# Editing a minibinder against a RelE/StbE family toxin

The target is an addiction module toxin of the RelE/StbE family, from Actinomycetes.

Target sequence: MTYRVEFSPSASRQFRKLDGSARRRIQGAIELLQGEPRPSGAKKLVGGDGEWRVRTGDYRIIYEIHDDVLLVLVLAVGHRREIYQRL

Starting binder sequence: ESIADLYEAIVASSDFGRKRDLAFAFLRRNFGIELTDEDASEIARRAVAAHRDGTYRAWQHFVVEVIRRARAQ

Computed backbone of the complex, before any changes:
Amino acid sequence: MTYRVEFSPSASRQFRKLDGSARRRIQGAIELLQGEPRPSGAKKLVGGDGEWRVRTGDYRIIYEIHDDVLLVLVLAVGHRREIYQRL
Amino acid sequence: ESIADLYEAIVASSDFGRKRDLAFAFLRRNFGIELTDEDASEIARRAVAAHRDGTYRAWQHFVVEVIRRARAQ
């Protein structure tokens, strides 16, 4: 099964602020989520509203999964030090 | 074309009828769903409220629920 991966408006703004190498790295991780939204390195965040996290290098992707419509919504992307400045 | 693209298009439109038409076209084109008039109106109305209140995630969850219900038939 293949999931659609979509960005929230805030995650989209965060993604556009990244340099080209960071965007390419994050895009690669997102492409893997299309085939498997719960890869072995993914962590379900405790105390959230069902958010998941994957990491790629010093970057992190926070997302949620809607299995019955095959959709991943990316909520935040960014450097590990900056990801907590969510809008 | 994404659910966030629909959101931005609805917010940018000034005419409520066009907001509804955007929802109809998007759901038909991307998910194969024919919205009811009520659901199209709610998607449009809730997008305006979400833009005002900064609550995009809640609006997106509503759209997903509409899709889920339509596919459960």

Every structure and outcome here reflects how a computational model sees the interface, and none comes from a laboratory measurement.

## Round 1: Y56F+H61L

Q: In the binder's helix 4, Y56 rests on target S8 and P9, and H61 hydrogen-bonds to target E64. What happens if both lose their polar groups through Y56F+H61L?

A: Predicted affinity falls sharply, so the starting sequence remains the working design. The variant cannot be placed reliably on the target. The tyrosine hydroxyl, the histidine's hydrogen bond or both may matter, but the paired edits cannot tell us which.

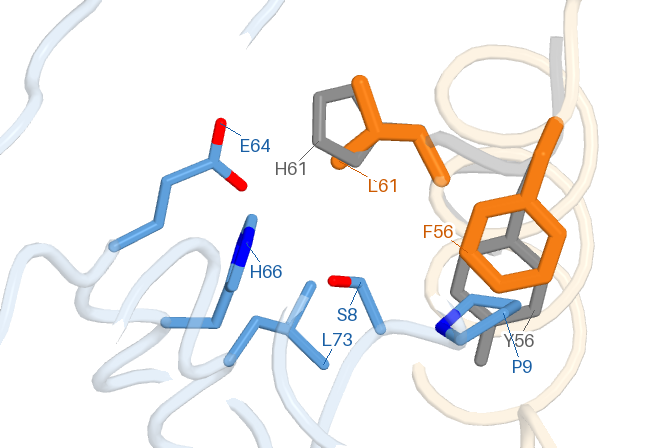
Y56F+H61L near target S8, P9 and E64, with old side chains in gray, new ones in orange and target residues in blue. Each close-up shows one of several predicted models, with close polar atoms joined by dashes; the text follows the consensus of the predictions, so the two can differ.

## Round 2: E1S+R71L

Q: Binder E1, in the opening loop, makes a backbone hydrogen bond to target R4, while R71 in helix 4 only grazes target V69. How does E1S+R71L fare?

A: It brings a large predicted loss and is dropped. No dependable binding arrangement emerges. The old contacts do not explain this well, since serine could in principle make the same backbone bond.

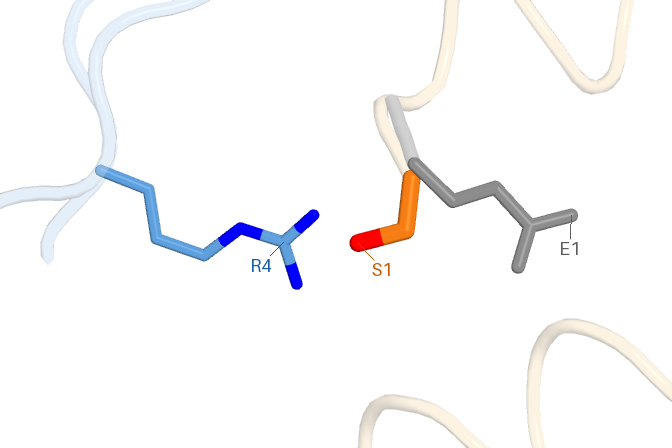
E1S beside target R4, with the variant laid onto the earlier design's pose.

## Round 3: Q60H

Q: Q60, in the binder's helix 4, lies against L73 on a target strand. What does Q60H do?

A: Predicted affinity rises sharply, and Q60H enters the working design. H60 lies against the same leucine. With the partner unchanged, one plausible reason is that a flat, less flexible ring fits this nonpolar surface better than glutamine does.

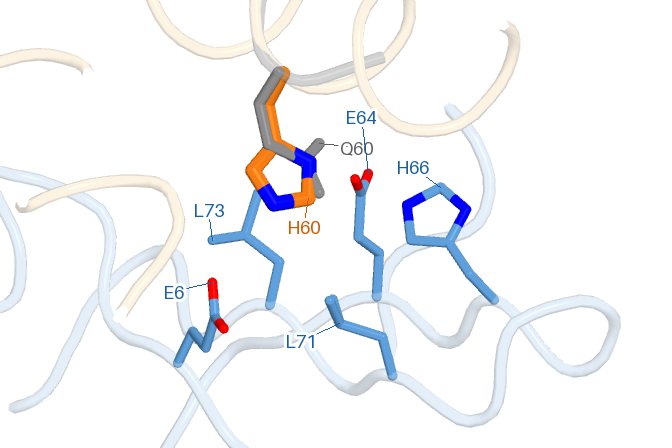
Q60H among target E6, E64, H66, L71 and L73.

## Round 4: I3L

Q: Binder I3, in helix 1, touches target E6 and makes a backbone hydrogen bond to it. Does moving the side chain's branch with I3L matter?

A: Yes, it gives a predicted gain and is carried forward. L3 keeps the backbone bond but no longer packs against E6. The contacts do not account for the gain, though leucine's greater preference for helices may contribute.

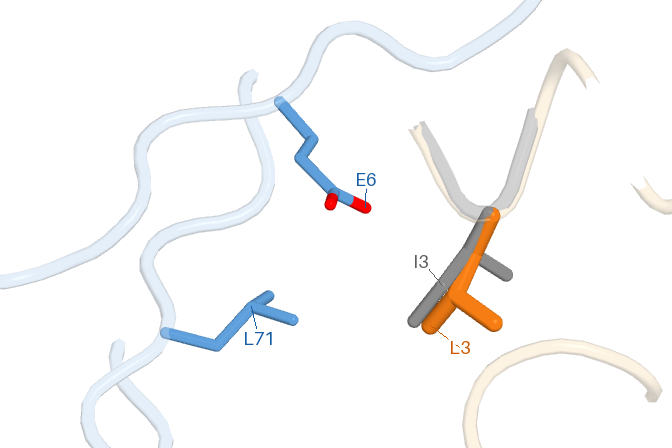
I3L next to target E6 and L71.

## Round 5: Y56W

Q: In the working design, Y56 touches target S8, P9 and L73. What follows from enlarging its ring with Y56W?

A: A large predicted loss follows, and tyrosine stays. W56 reaches the same residues, and binder L3 and N30 add contacts with target E6 and R4, respectively. However, binder R57 loses its hydrogen bond to the backbone of target D49 and its packing against E51. The bigger ring may disturb its neighbor's fit.

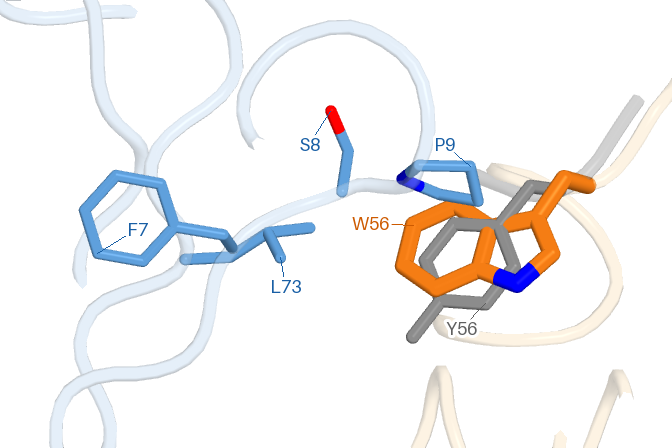
Y56W with target F7, S8, P9 and L73.

## Round 6: Y56L+R71I

Q: Binder Y56 sits against target S8, P9 and L73, whereas binder R71 just brushes target D68 and V69. How do two aliphatic replacements, Y56L+R71I, perform?

A: Predicted affinity falls steeply, and neither edit is kept. The binder's position becomes uncertain. Losing the tyrosine is a reasonable suspect given round 5, but R71I may also contribute.

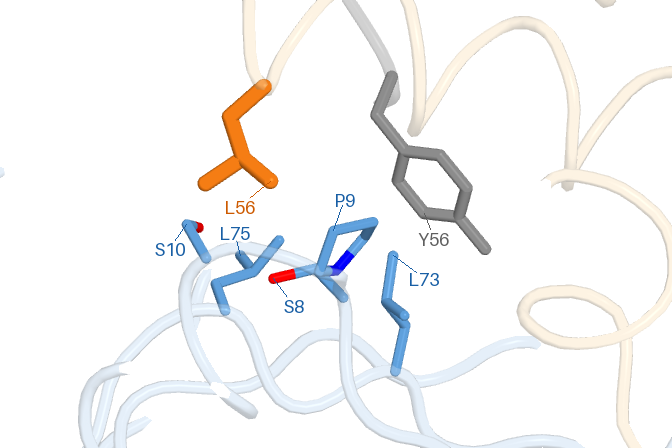
Y56L near target S8, P9 and L73, with the variant overlaid on the earlier design's pose.

## Round 7: R57K

Q: R57, in the binder's helix 4, forms salt bridges with target E51 and E64, lies against E51 and L75, and hydrogen-bonds to the D49 backbone. What does R57K, which preserves the charge, do?

A: It causes a large predicted loss, so arginine remains. K57 still touches L75 and forms salt bridges with D49, E51 and E64. Yet the backbone bond and E51 packing disappear, and binder Y56 leaves target L73. Charge alone seems insufficient here: arginine's flat guanidinium group probably supplies a geometry that lysine cannot.

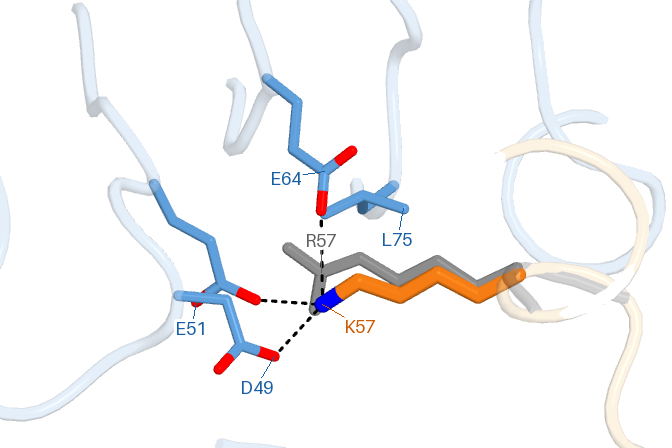
R57K amid target D49, E51, E64 and L75.

## Round 8: E1K+V64A

Q: Binder E1 has its backbone bond to target R4, and V64 in helix 4 nestles against target H66 and V69. What comes of E1K+V64A?

A: Predicted affinity falls a long way, and the pair is discarded. K1 only skims target R4 and E6, and A64 keeps H66 but misses V69. Binder L3 and H61 pick up contacts with target E6 and H66, respectively. Either a positive charge near R4 or the lost nonpolar contact could be responsible.

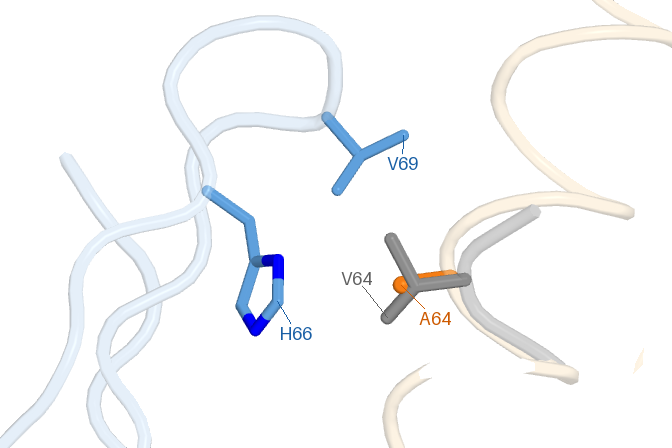
V64A facing target H66 and V69.

## Round 9: F31R

Q: F31, in the binder's helix 2, leans on target R4. How does the interface respond to F31R?

A: The result is a predicted loss, and F31 is retained. R31 still touches R4 and adds a salt bridge to target E6, but binder E1 loses its backbone bond to R4. Repulsion between the two arginines likely outweighs the new attraction.

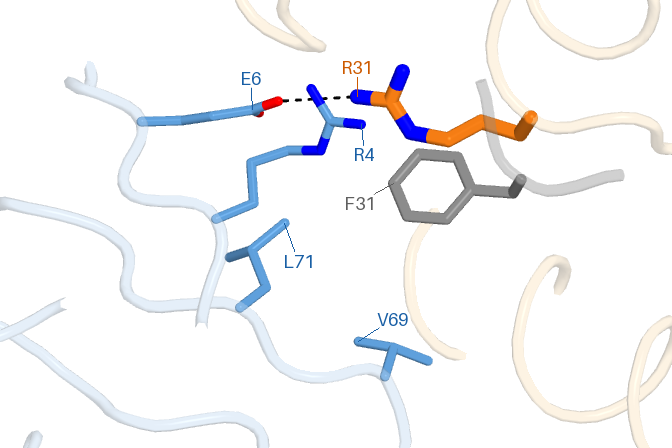
F31R near target R4, E6, V69 and L71.

## Round 10: A4S

Q: Binder A4, in helix 1, touches target P9. What is the effect of adding a hydroxyl with A4S?

A: Predicted affinity falls sharply, and the edit is set aside. S4 trades the proline contact for a hydrogen bond to the backbone of target F7. That bond may not repay the lost packing and the cost of taking a hydroxyl out of water.

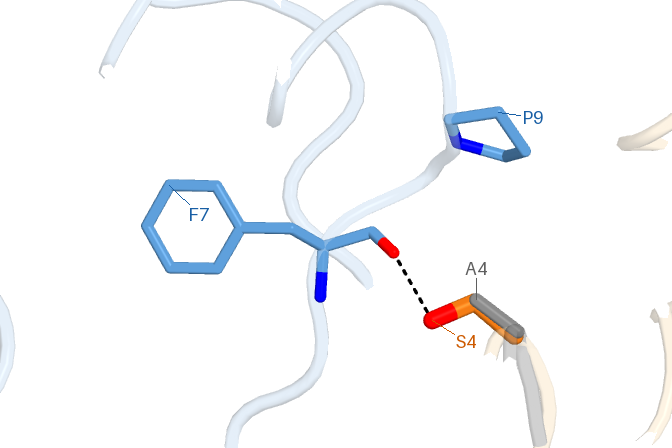
A4S beside target F7 and P9.

## Round 11: H61E

Q: Binder H61 lies against target E64 and hydrogen-bonds to it. Where does H61E take the design?

A: It leads to a large predicted loss and is not adopted. E61 makes no consistent contact with the target. Its negative charge is probably repelled by E64, and a charged carboxylate cannot donate a hydrogen bond as histidine can.

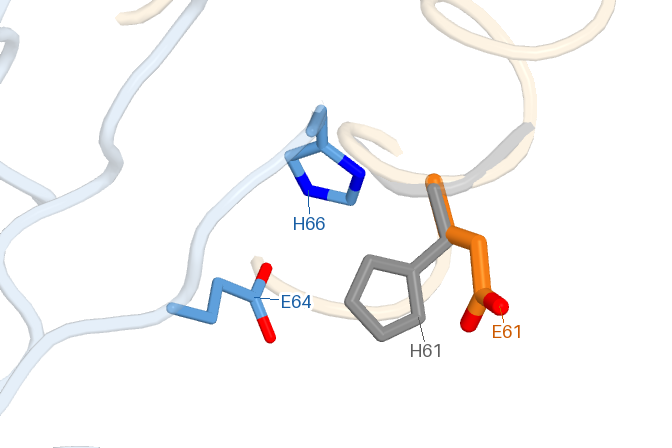
H61E opposite target E64 and H66.

## Round 12: I67L

Q: I67, in the binder's helix 4, rests on V69 in a target loop. What does the isomer swap I67L change?

A: Predicted affinity falls, leaving isoleucine in place. L67 makes only glancing contact with target V69 and L71. Binder V64 also loses V69, although binder L3 gains packing against target E6. Isoleucine's branching appears to fit this loop more closely.

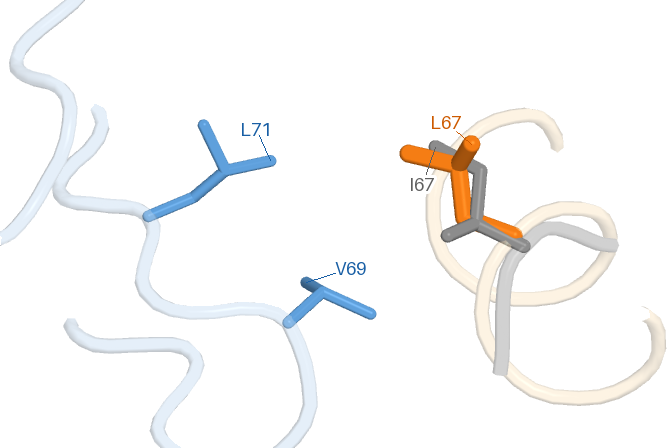
I67L alongside target V69 and L71.

## Round 13: A4L+H61R

Q: Binder A4 touches target P9, and binder H61 hydrogen-bonds to target E64. What happens when both grow longer in A4L+H61R?

A: There is a predicted gain, and both edits join the working design. L4 stays on P9. R61 forms salt bridges with target D49 and E64 and hydrogen-bonds to the D49 backbone, while binder H60 now reaches target L71. A positive charge plausibly suits this acidic patch, but neither edit is tested alone, so the credit cannot be assigned.

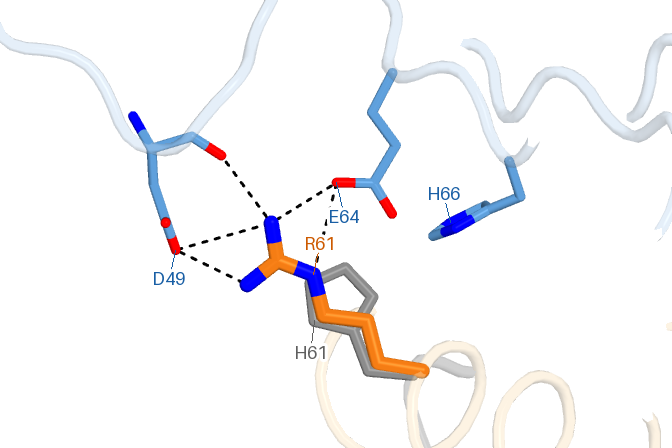
H61R with target D49, E64 and H66.

## Round 14: L4E

Q: The binder's new L4 lies on target P9. How does an acidic replacement, L4E, compare?

A: Predicted affinity falls, so leucine is kept. E4 maintains the P9 contact and adds a hydrogen bond to target S12. As with serine, a new hydrogen bond brings no net benefit, which suggests that the surface around P9 prefers a nonpolar partner.

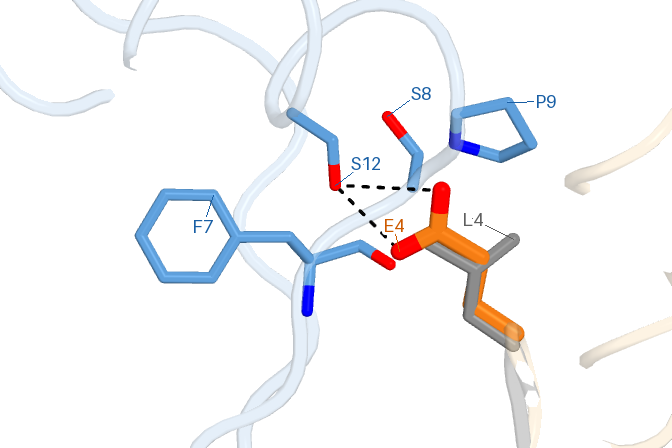
L4E near target F7, S8, P9 and S12.

## Round 15: H60R

Q: Binder H60 covers target L71 and L73. What does the histidine-to-arginine edit H60R do at this position?

A: The predicted loss is large, and histidine stays. No trustworthy pose is found, so the new contacts are unknown. A long, charged side chain may be a poor match for the two leucines.

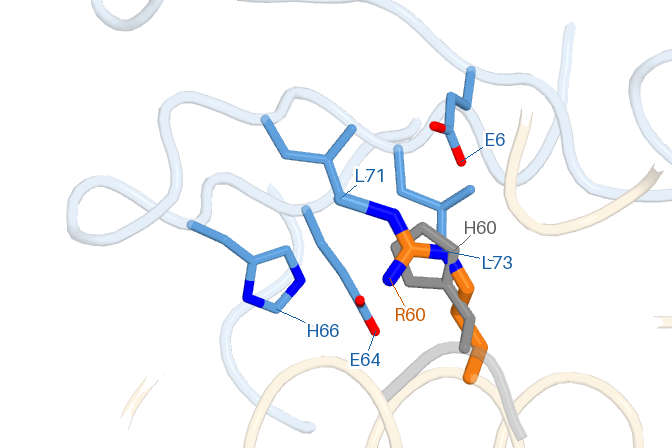
H60R among target E6, E64, H66, L71 and L73.

## Round 16: V64Y

Q: Binder V64 fits against target H66 and V69. What if V64Y puts an aromatic ring there?

A: Predicted affinity falls steeply, and valine remains. Y64 touches target V69 and L71 and hydrogen-bonds to E6, while binder L4, Y7 and H60 also gain contacts. However, binder E1 and L3 lose their backbone bonds to target R4 and E6, and binder F31 comes off R4. The bulky ring may pry the binder's N-terminus away from that strand.

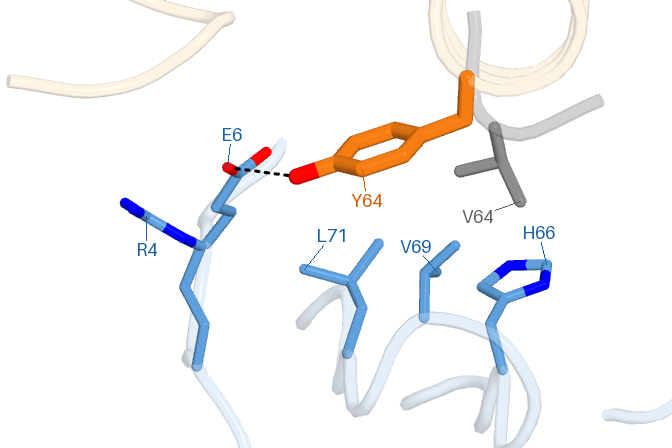
V64Y with target R4, E6, H66, V69 and L71.

## Round 17: Y56N+R68K

Q: Binder Y56 contacts target S8, P9 and L73, and R68, further along helix 4, packs and forms a salt bridge with target D68. How does Y56N+R68K turn out?

A: It produces a large predicted loss and is dropped. The binder shifts, leaving N56 just grazing target S10 and K68 against target V69. Binder W59 takes over S8 and P9, while binder S2 loses its packing on target E6, and R57 loses its D49 backbone bond and E51 packing. Tyrosine may help hold the pose, though the lost D68 salt bridge could matter too.

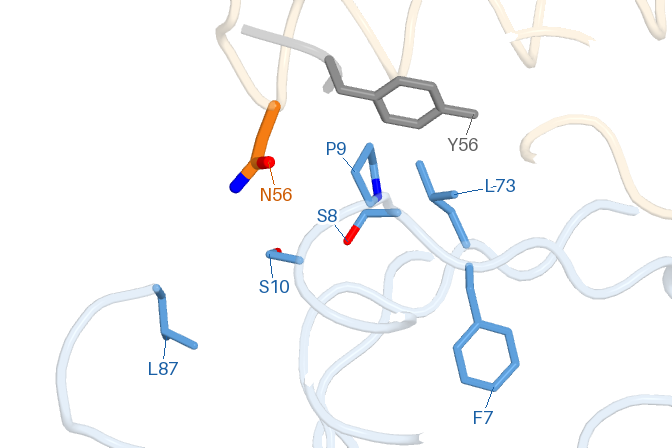
Y56N near target S8, P9, S10 and L73.

## Round 18: Y56A+R68L

Q: Starting again from binder Y56 on target S8, P9 and L73, and binder R68 paired with target D68, what does Y56A+R68L do?

A: Predicted affinity falls sharply, and the working design is unchanged. The variant has no well-defined placement. Removing the ring, the salt bridge or both probably deprives helix 4 of support.

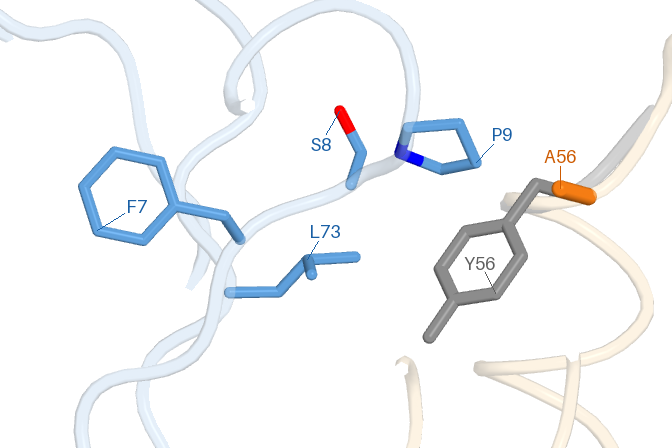
Y56A by target F7, S8, P9 and L73, with the variant superimposed on the earlier design's pose.

## The design with I3L+A4L+Q60H+H61R

The best design overall carries I3L+A4L+Q60H+H61R. It shows a large predicted gain over the start, and its interface is modelled with confidence.

Final binder sequence: ESLLDLYEAIVASSDFGRKRDLAFAFLRRNFGIELTDEDASEIARRAVAAHRDGTYRAWHRFVVEVIRRARAQ

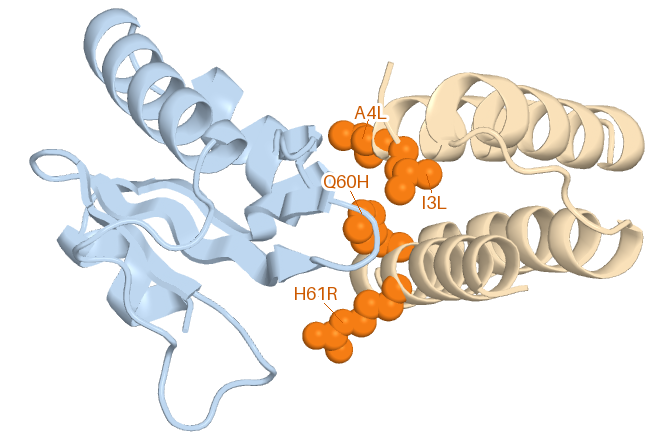
The whole final complex, with the target in pale blue, the binder in pale orange and side chains that differ from the start as orange spheres.

## What this target wants from a binder

The predictions favor an interface carried mainly by the binder's helix 4. They prefer tyrosine at 56, against target S8, P9 and L73. Every replacement comes with a large predicted loss, though only tryptophan is tested alone. Histidine at 60 suits target L71 and L73. Arginines at 57 and 61 meet the target's acidic D49, E51 and E64, with the evidence for R61 tied to A4L. Further along, the binder's beta-branched V64 and I67 fit target V69, and R68 pairs with target D68.

At the binder's N-terminus, the predictions favor keeping the backbone bonds from positions 1 and 3 to target R4 and E6, with leucine at 3 and a nonpolar side chain at 4 against target P9. Binder F31 gives target R4 an uncharged surface to lie on.

They disfavor serine or glutamate at binder position 4, arginine at 31 or 60, lysine at 57, glutamate at 61, leucine at 67, and bulkier aromatic side chains at 56 or 64. In these models, an added hydrogen bond or salt bridge tends not to pay when it costs existing packing or backbone bonds.